# Mutational analysis of a minibinder against a lactamase

The surface covered by the binder consisted of short β-strands and adjoining loops on a lactamase from Candidatus Yanofskybacteria. It offered backbone groups available for strand pairing, along with both hydrophobic and charged side chains. All structures and outcomes described here were computed predictions, and none was measured in a laboratory.

Target sequence: MTITWFGQSCFRIEAKEGSILIDPFSKDIGLKPPRIKDDLVLVTHKHYDHNNTEGADSQTTMIVDGPGEYEKMGMYVRGILSYHDKSKGQERGLNTIYVIKTEDMTMCHMGDFGQDKFEEHQLDDIGDIDILMLPIGGRYTVDYKEAIEVVGQIEPKVVIPMHYKVKDLKIDIDGPDKFIKELGLTPEKVDKYKIAKKNLPAEEVKLIVFNF

Starting minibinder, 72 residues: REDEDEEDRERMTKYVLDEDGNLVPLKVEMIRIRKDGKSTLTIKAKLGNRTLEEELPPDFPFQEVVDYVLSR

Modelled complex:
Amino acid sequence: MTITWFGQSCFRIEAKEGSILIDPFSKDIGLKPPRIKDDLVLVTHKHYDHNNTEGADSQTTMIVDGPGEYEKMGMYVRGILSYHDKSKGQERGLNTIYVIKTEDMTMCHMGDFGQDKFEEHQLDDIGDIDILMLPIGGRYTVDYKEAIEVVGQIEPKVVIPMHYKVKDLKIDIDGPDKFIKELGLTPEKVDKYKIAKKNLPAEEVKLIVFNF
Amino acid sequence: REDEDEEDRERMTKYVLDEDGNLVPLKVEMIRIRKDGKSTLTIKAKLGNRTLEEELPPDFPFQEVVDYVLSR
Repeated sequence: MTITWFGQSCFRIEAKEGSILIDPFSKDIGLKPPRIKDDLVLVTHKHYDHNNTEGADSQTTMIVDGPGEYEKMGMYVRGILSYHDKSKGQERGLNTIYVIKTEDMTMCHMGDFGQDKFEEHQLDDIGDIDILMLPIGGRYTVDYKEAIEVVGQIEPKVVIPMHYKVKDLKIDIDGPDKFIKELGLTPEKVDKYKIAKKNLPAEEVKLIVFNF
Repeated sequence: REDEDEEDRERMTKYVLDEDGNLVPLKVEMIRIRKDGKSTLTIKAKLGNRTLEEELPPDFPFQEVVDYVLSR
């Protein structure tokens, strides 16, 4: 499969079975949103930097915007209810964690996870994860220290930081350097991440950081 | 050979509360058939012992399907 990052929490997963676009954003954040041509669109919560589904073809694109279990073309998605804050959604609302299964690999996209601790049922529902995409930028999500704890709890094979400061982003959040340094792994810098089940790291965690 | 199989299936399961406060799965399958330039959309839904099978406009939005089924 091929994974492409467009900034913030927006990824395209191009699998054998089909394509998934996650958290398409408004151009108002200062970045260029991708065109929606995907079989599935996943939306983690209702903010303009994650929920711009305008232009999706309602006859060919399934839009997933909350907790539940979903299937299209052999691609499986589980939405797990979580919170965009430390107060059970009272301040910033709800967030959906997506667990995605395709090409015999399991991916987790945390959205704007803002909790300081998982609820036990959330970890049980997440399960074993091959590739983790998680926020690190602080302010509106977990910061770099909390993100490292999330990595330790999930124990993924591959870590992909997201939702951090990049050039031209108009949202005031932290950059990736503190997370990369504190995690203590040498990042593999990529324009696109190409991965297959047989090539997942067997022993050591791999840190993937996109060139932006 | 030609891929004249223009059938798409999407499945979703969401949990809703019944009158007793129990979580019950609402299961929905959406079936799109494209044939001879025409599109049809059929939904099949199950909530407990209740079932629904209905044809909808082919451009009916995915995010409105659950509310539509629950309103029936």

In the starting model, the binder's first strand ran alongside the target, with Arg11 and Thr13 forming backbone hydrogen bonds to target Glu71 and Glu69, respectively. Binder Glu10 formed a salt bridge with target Lys72, and binder Arg11 another with target Glu71, while binder Met12 lay against target Met62 and Tyr70. From the binder's second strand, Arg32 and Arg34 reached the target loop containing Ser58 and Gln59. On the binder's helix, Phe62 rested on target Thr61 and Met62, and Gln63 on target Ile63.

Each trial introduced mutations into the best design so far, termed the template, and was judged against it. All mutations refer to the binder.

(1) Under Glu10Asn + Asp59Asn, the predicted affinity moved downward. On the first strand, Asn10 still lay against target Met62 and Lys72, but its neutral amide could not form the salt bridge. The binder's loop residue 59 kept its backbone hydrogen bond to target Ser58. The lost charge pair was the likelier cause, although the mutations were not separated. The starting design remained the template.

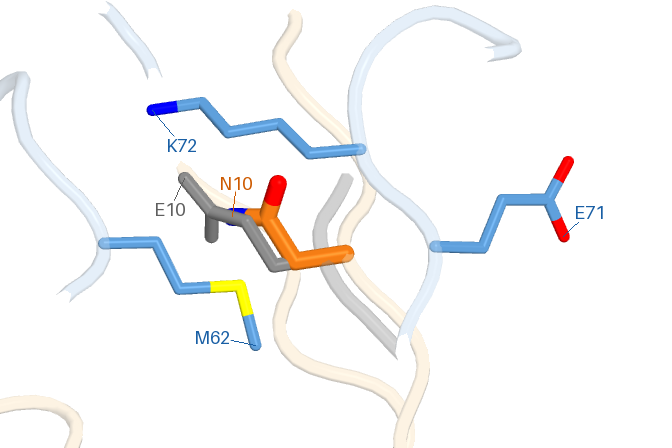
Glu10Asn, with the old side chain in gray, the new one in orange, and target Met62, Glu71 and Lys72 in blue. Dashes in these pictures mark polar contacts in a single prediction; the text counts only contacts that most of the models share.

(2) Relative to the template, Thr13Ser + Glu29Asp strengthened the modelled association. Ser13, lacking threonine's methyl group, preserved the backbone hydrogen bond to target Glu69, and position 29 on the second strand had no stable target contact before or after. Elsewhere, binder Phe62 gained contact with target Tyr70, while binder Lys14 lost its hydrogen bond to that residue. The new aromatic packing may have helped, but neither mutation could be credited alone. Both were carried forward.

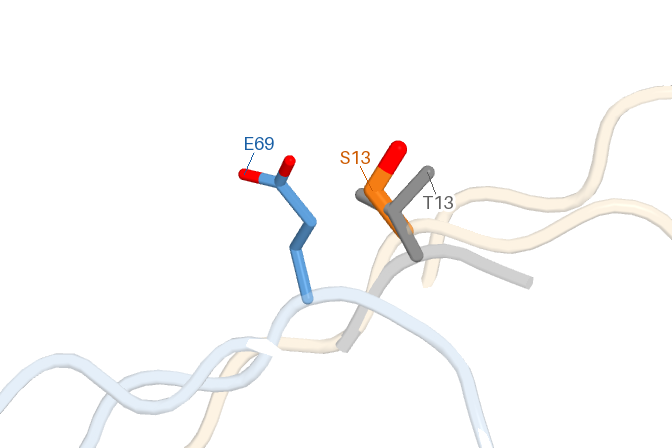
Thr13Ser beside target Glu69.

(3) With Ser13Asp + Lys14Arg, the predicted complex seemed far more loosely bound. In the template, Ser13 paired with target Glu69, and Lys14 grazed target Pro67, Gly68 and Tyr70. The variant could not be placed reliably, leaving no new contacts to inspect. Repulsion between aspartate and target Glu69 was one possibility, and poor accommodation of the larger arginine another. Neither mutation was kept.

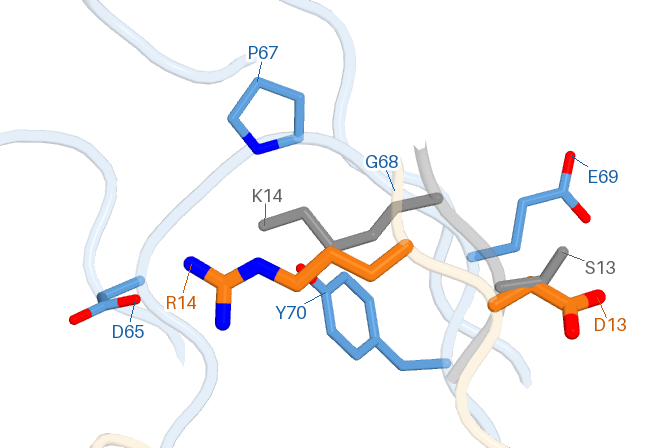
Ser13Asp + Lys14Arg laid onto the template's pose, with target Asp65, Pro67, Gly68, Glu69 and Tyr70.

(4) Judging from the prediction, Phe62Met was a loss for binding. The phenylalanine on the helix had rested on target Met62 and Tyr70. The methionine lay instead against target Gln59 and Thr60, its backbone hydrogen-bonded to target Ser58, and binder Arg32 lost its hold on that loop. Despite some new contacts elsewhere, the flexible side chain appeared to be a poor substitute for a ring seated on the hydrophobic patch. The template was retained.

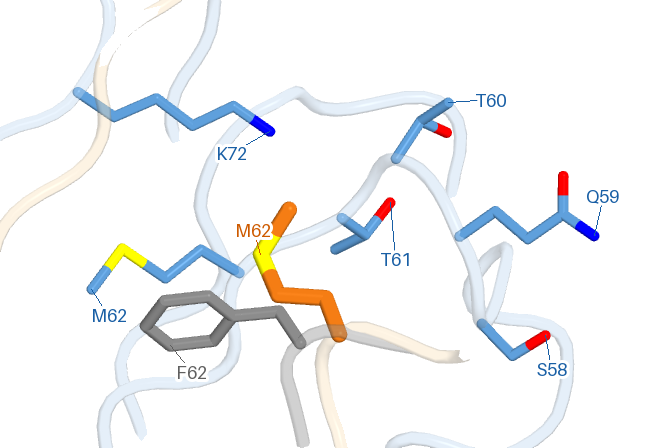
Phe62Met, with the old binder laid onto the new pose, near target Ser58, Gln59, Thr60 and Met62.

(5) Met12Lys + Arg34Ser was a large loss for predicted binding. Met12 had contacted target Tyr70, and Arg34 had donated a hydrogen bond to the backbone of target Gln59. No dependable arrangement emerged for the variant. Placing a charge at a hydrophobic contact could have been responsible, as could shortening a side chain that reached the loop. The pair was discarded.

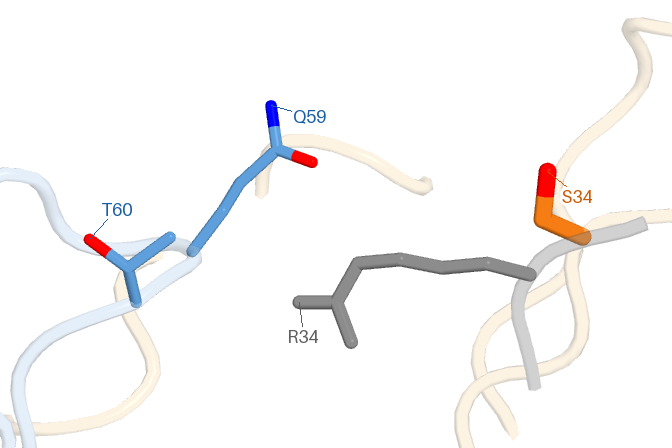
Arg34Ser superimposed on the template's pose, with target Gln59 and Thr60.

(6) Next came Arg11Asn + Gln63Val, which greatly worsened computed binding. Arg11 had engaged target Glu71 through both its backbone and its charge, and Gln63 had leaned on target Ile63. The variant's position on the target was uncertain. Asparagine could not supply the salt bridge, and β-branched valine is generally less suited to a helix, so either mutation may have contributed. Neither was adopted.

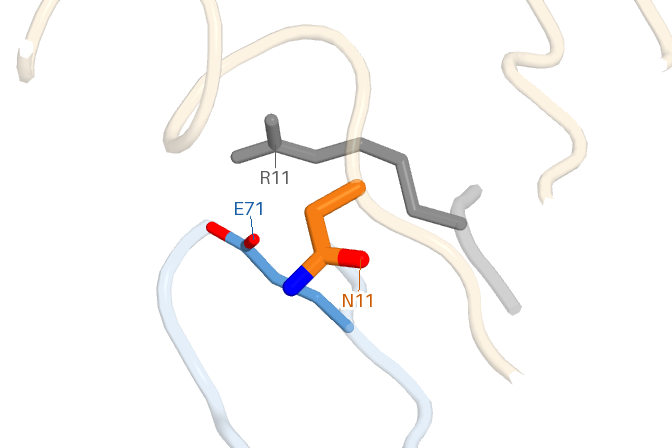
Arg11Asn laid onto the template's pose beside target Glu71.

(7) Under Arg11Leu + Lys14Arg, the expected affinity fell sharply. The binder adopted a different pose, in which Leu11 only brushed target Leu81 and Arg14 made no lasting contact. Position 11 thus lost both its salt bridge and its backbone bond to target Glu71. Together with trial 6, this suggested that Arg11 helped hold the strand in register, although it was not mutated alone in either case. The template was unchanged.

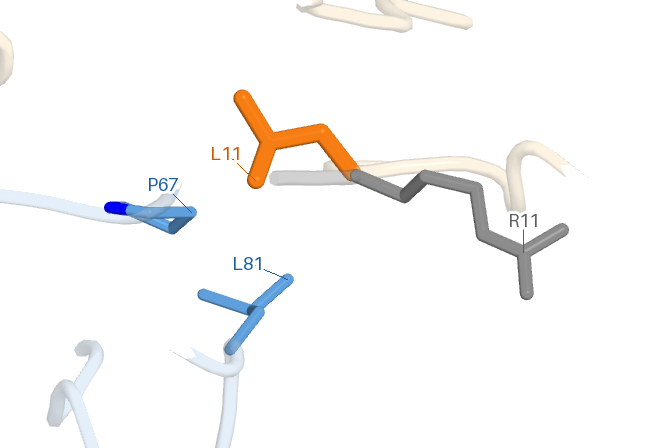
Arg11Leu, with the old binder laid onto the new pose, near target Pro67 and Leu81.

(8) Compared with the template, Arg32Ser + Ser39Ile greatly weakened the predicted association. Arg32 had hydrogen-bonded to the backbone of target Ser58 and lain along target Gln59, which Ser39 on the binder's third strand also touched lightly. Neither replacement maintained contact, and binder Phe62 left target Tyr70. New contacts from binder Pro61 and Gln63 apparently did not compensate, and the variant was set aside.

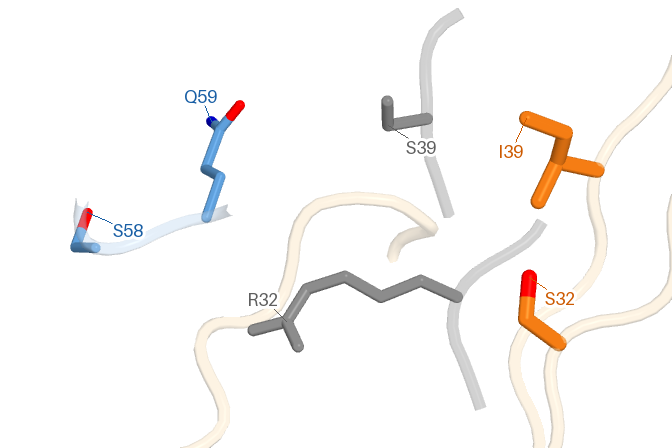
Arg32Ser + Ser39Ile with target Ser58 and Gln59.

(9) With Glu10Tyr, the modelled complex seemed more loosely bound. Tyrosine preserved the packing against target Met62 and Lys72 but not the salt bridge. The pose also shifted, separating binder Arg32 from the target loop and binder Phe62 from target Tyr70. As in trial 1, packing at position 10 appeared insufficient without the negative charge. Glu10 was retained.

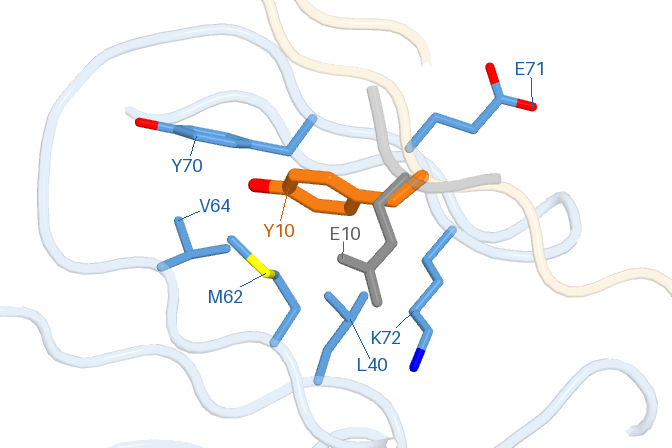
Glu10Tyr among target Leu40, Met62, Val64, Tyr70, Glu71 and Lys72.

(10) Taken alone, Arg32Ser was a loss for predicted binding. The hydrogen bond to target Ser58 and the packing on target Gln59 disappeared, presumably because serine was too short to reach them, and no other contact changed. The penalty was smaller than in trial 8, implying that Ser39Ile had added to the loss there. The template kept its arginine.

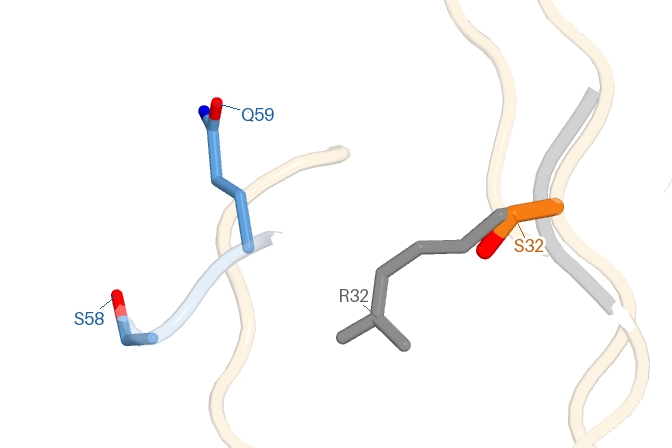
Arg32Ser opposite target Ser58 and Gln59.

(11) Lys14His + Arg32Tyr was a severe loss for computed binding. Rings replaced two long, flexible cations, one at the fringe of target Pro67, Gly68 and Tyr70 and the other bonded to target Ser58. The variant had no trustworthy placement. Removing Arg32 probably contributed, given trial 10, but the further loss could not be assigned to either new residue. Both were dropped.

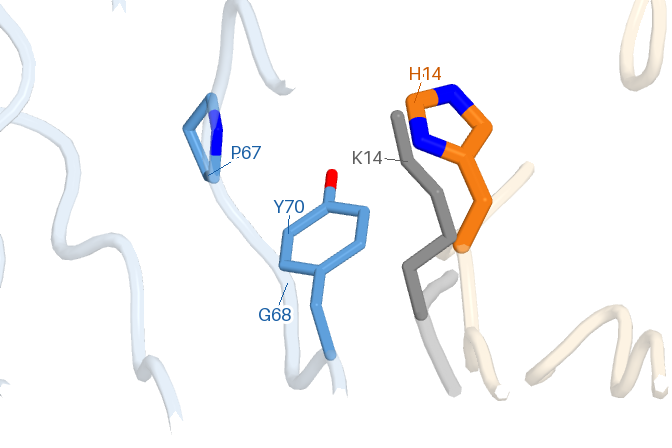
Lys14His superimposed on the template's pose, with target Pro67, Gly68 and Tyr70.

(12) This trial introduced Glu10Ser, which worsened predicted binding. Where glutamate had supplied packing and a salt bridge, the small, neutral serine only skimmed target Met62, Glu71 and Lys72. Several contacts formed elsewhere, including a backbone hydrogen bond between binder Arg9 and target Met73, but binder Arg32 lost its bond to target Ser58 and binder Phe62 its contact with target Tyr70. The result again pointed to the value of the carboxylate, and the template stood.

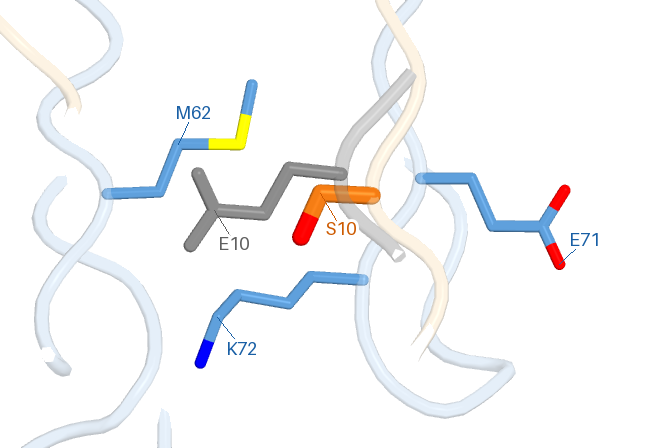
Glu10Ser with target Met62, Glu71 and Lys72.

(13) Under Glu10Lys, the computed affinity moved steeply downward. Lysine still lay against target Met62 and Lys72, but it placed a positive charge close to the latter, and binder Arg32 lost its hydrogen bond to target Ser58. The series at position 10 fitted an electrostatic explanation: removing the attraction was costly, and turning it into repulsion was more so. The mutation was rejected.

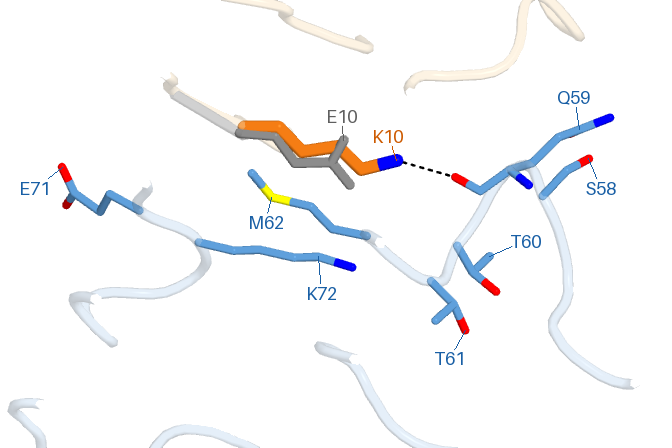
Glu10Lys with target Ser58 through Met62, Glu71 and Lys72.

(14) Relative to the template, Ser13Arg drastically weakened the modelled association. Serine had paired with target Glu69 through its backbone, whereas the arginine variant could not be positioned with confidence. A charge complementary to that glutamate was evidently not enough. With threonine and serine both accommodated, and aspartate part of the unfavorable pair in trial 3, the site seemed to prefer a small, neutral residue. Ser13 stayed.

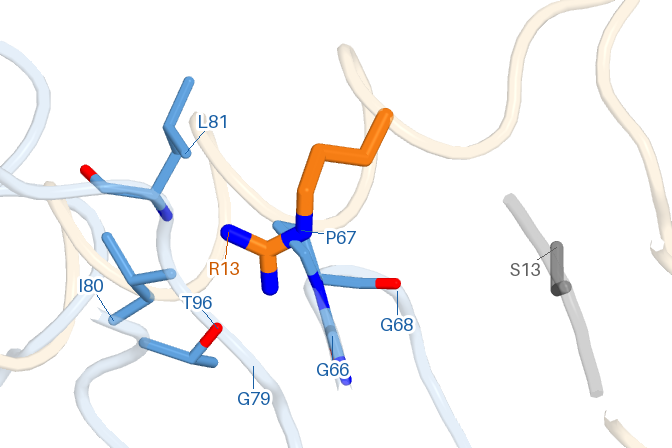
Ser13Arg laid onto the template's pose, near target Gly66, Pro67, Gly68, Gly79, Ile80, Leu81 and Thr96.

(15) With Arg9Met + Lys14Leu, the complex was predicted to be much more loosely bound. Both first-strand residues had made only glancing contacts, Arg9 with target Glu71, Lys72 and Met73, and Lys14 around target Pro67. Nevertheless, their hydrophobic replacements left no reliable binding mode. Such light contacts did not explain so large an effect. Neither mutation was carried forward.

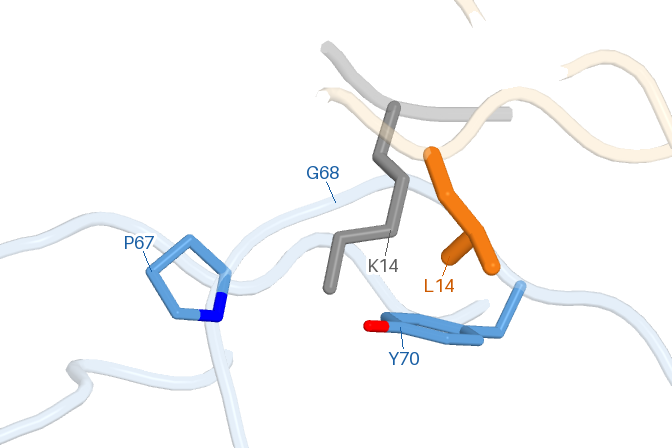
Lys14Leu overlaid on the template's pose, with target Pro67, Gly68 and Tyr70.

(16) As modelled, Arg9Lys + Phe62Trp was a loss for binding. Lys9 preserved the charge and marginal contacts of the arginine. Trp62 stayed against target Met62 but, unlike phenylalanine, did not engage target Tyr70. A poorer fit of the larger ring was the more plausible cause, consistent with trial 4, although this trial did not isolate it. The template was kept.

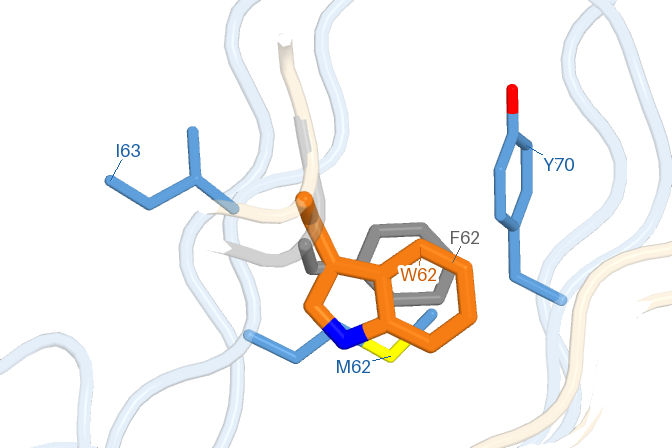
Phe62Trp beside target Met62, Ile63 and Tyr70.

(17) Arg32Gln was a loss for expected binding. Although glutamine can donate hydrogen bonds, it kept neither of arginine's contacts with target Ser58 and Gln59. Binder Glu10 also came away from target Met62, and binder Phe62 from target Tyr70. As with serine, polarity seemed no substitute for the reach of arginine and its guanidinium group. Arg32 remained.

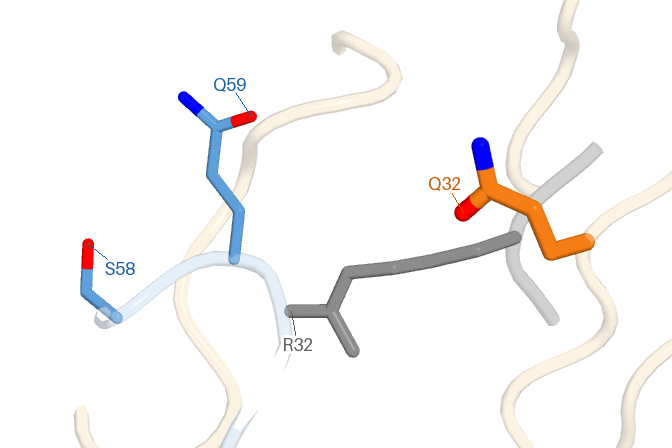
Arg32Gln with target Ser58 and Gln59.

(18) This trial introduced Asp8Val, which improved predicted binding. Asp8, on the first strand, had made no persistent contact with the target, whereas Val8 packed against target Lys72. Valine may have covered the aliphatic part of the lysine side chain, and its preference for β-structure may also have steadied the strand. The mutation was adopted.

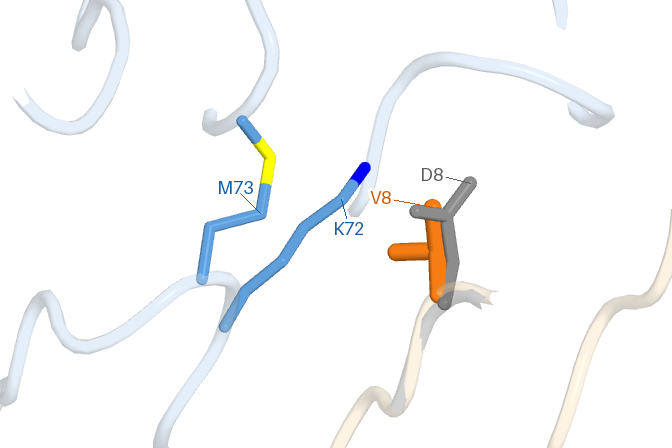
Asp8Val beside target Lys72 and Met73.

The best design overall carried Asp8Val + Thr13Ser + Glu29Asp. It was predicted to bind far better than the starting design, and its interface was modelled with confidence.

Final sequence: REDEDEEVRERMSKYVLDEDGNLVPLKVDMIRIRKDGKSTLTIKAKLGNRTLEEELPPDFPFQEVVDYVLSR

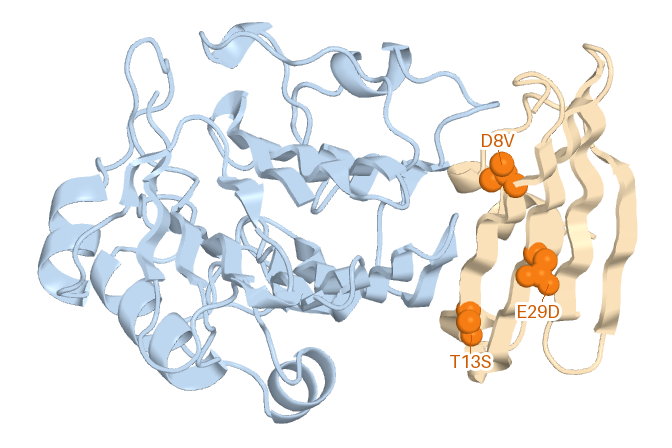
The whole final complex, with the target in pale blue, the binder in pale orange, and side chains that differ from the start as orange spheres.

Taken together, the predictions favored a binder whose first strand paired with the backbone of target Glu69 and Glu71 and matched the neighboring charges. The clearest preference was for glutamate at binder position 10, opposite target Lys72, with valine at position 8 packing on the same lysine. Position 13 suited a small, neutral residue. Binder Arg11, facing target Glu71, and binder Met12, on target Tyr70, also appeared valuable, though only on the evidence of paired mutations. The same caution applied to binder Lys14, which hydrogen-bonded to the backbone of target Pro67 in the final model.

Beyond that strand, the predictions favored arginine at binder position 32 to reach target Ser58 and Gln59, and phenylalanine at binder position 62 to span target Met62 and Tyr70. They disfavored neutral or, especially, positive residues at binder position 10, a bulky charged residue at 13, shorter polar residues at 32, and methionine or probably tryptophan at 62.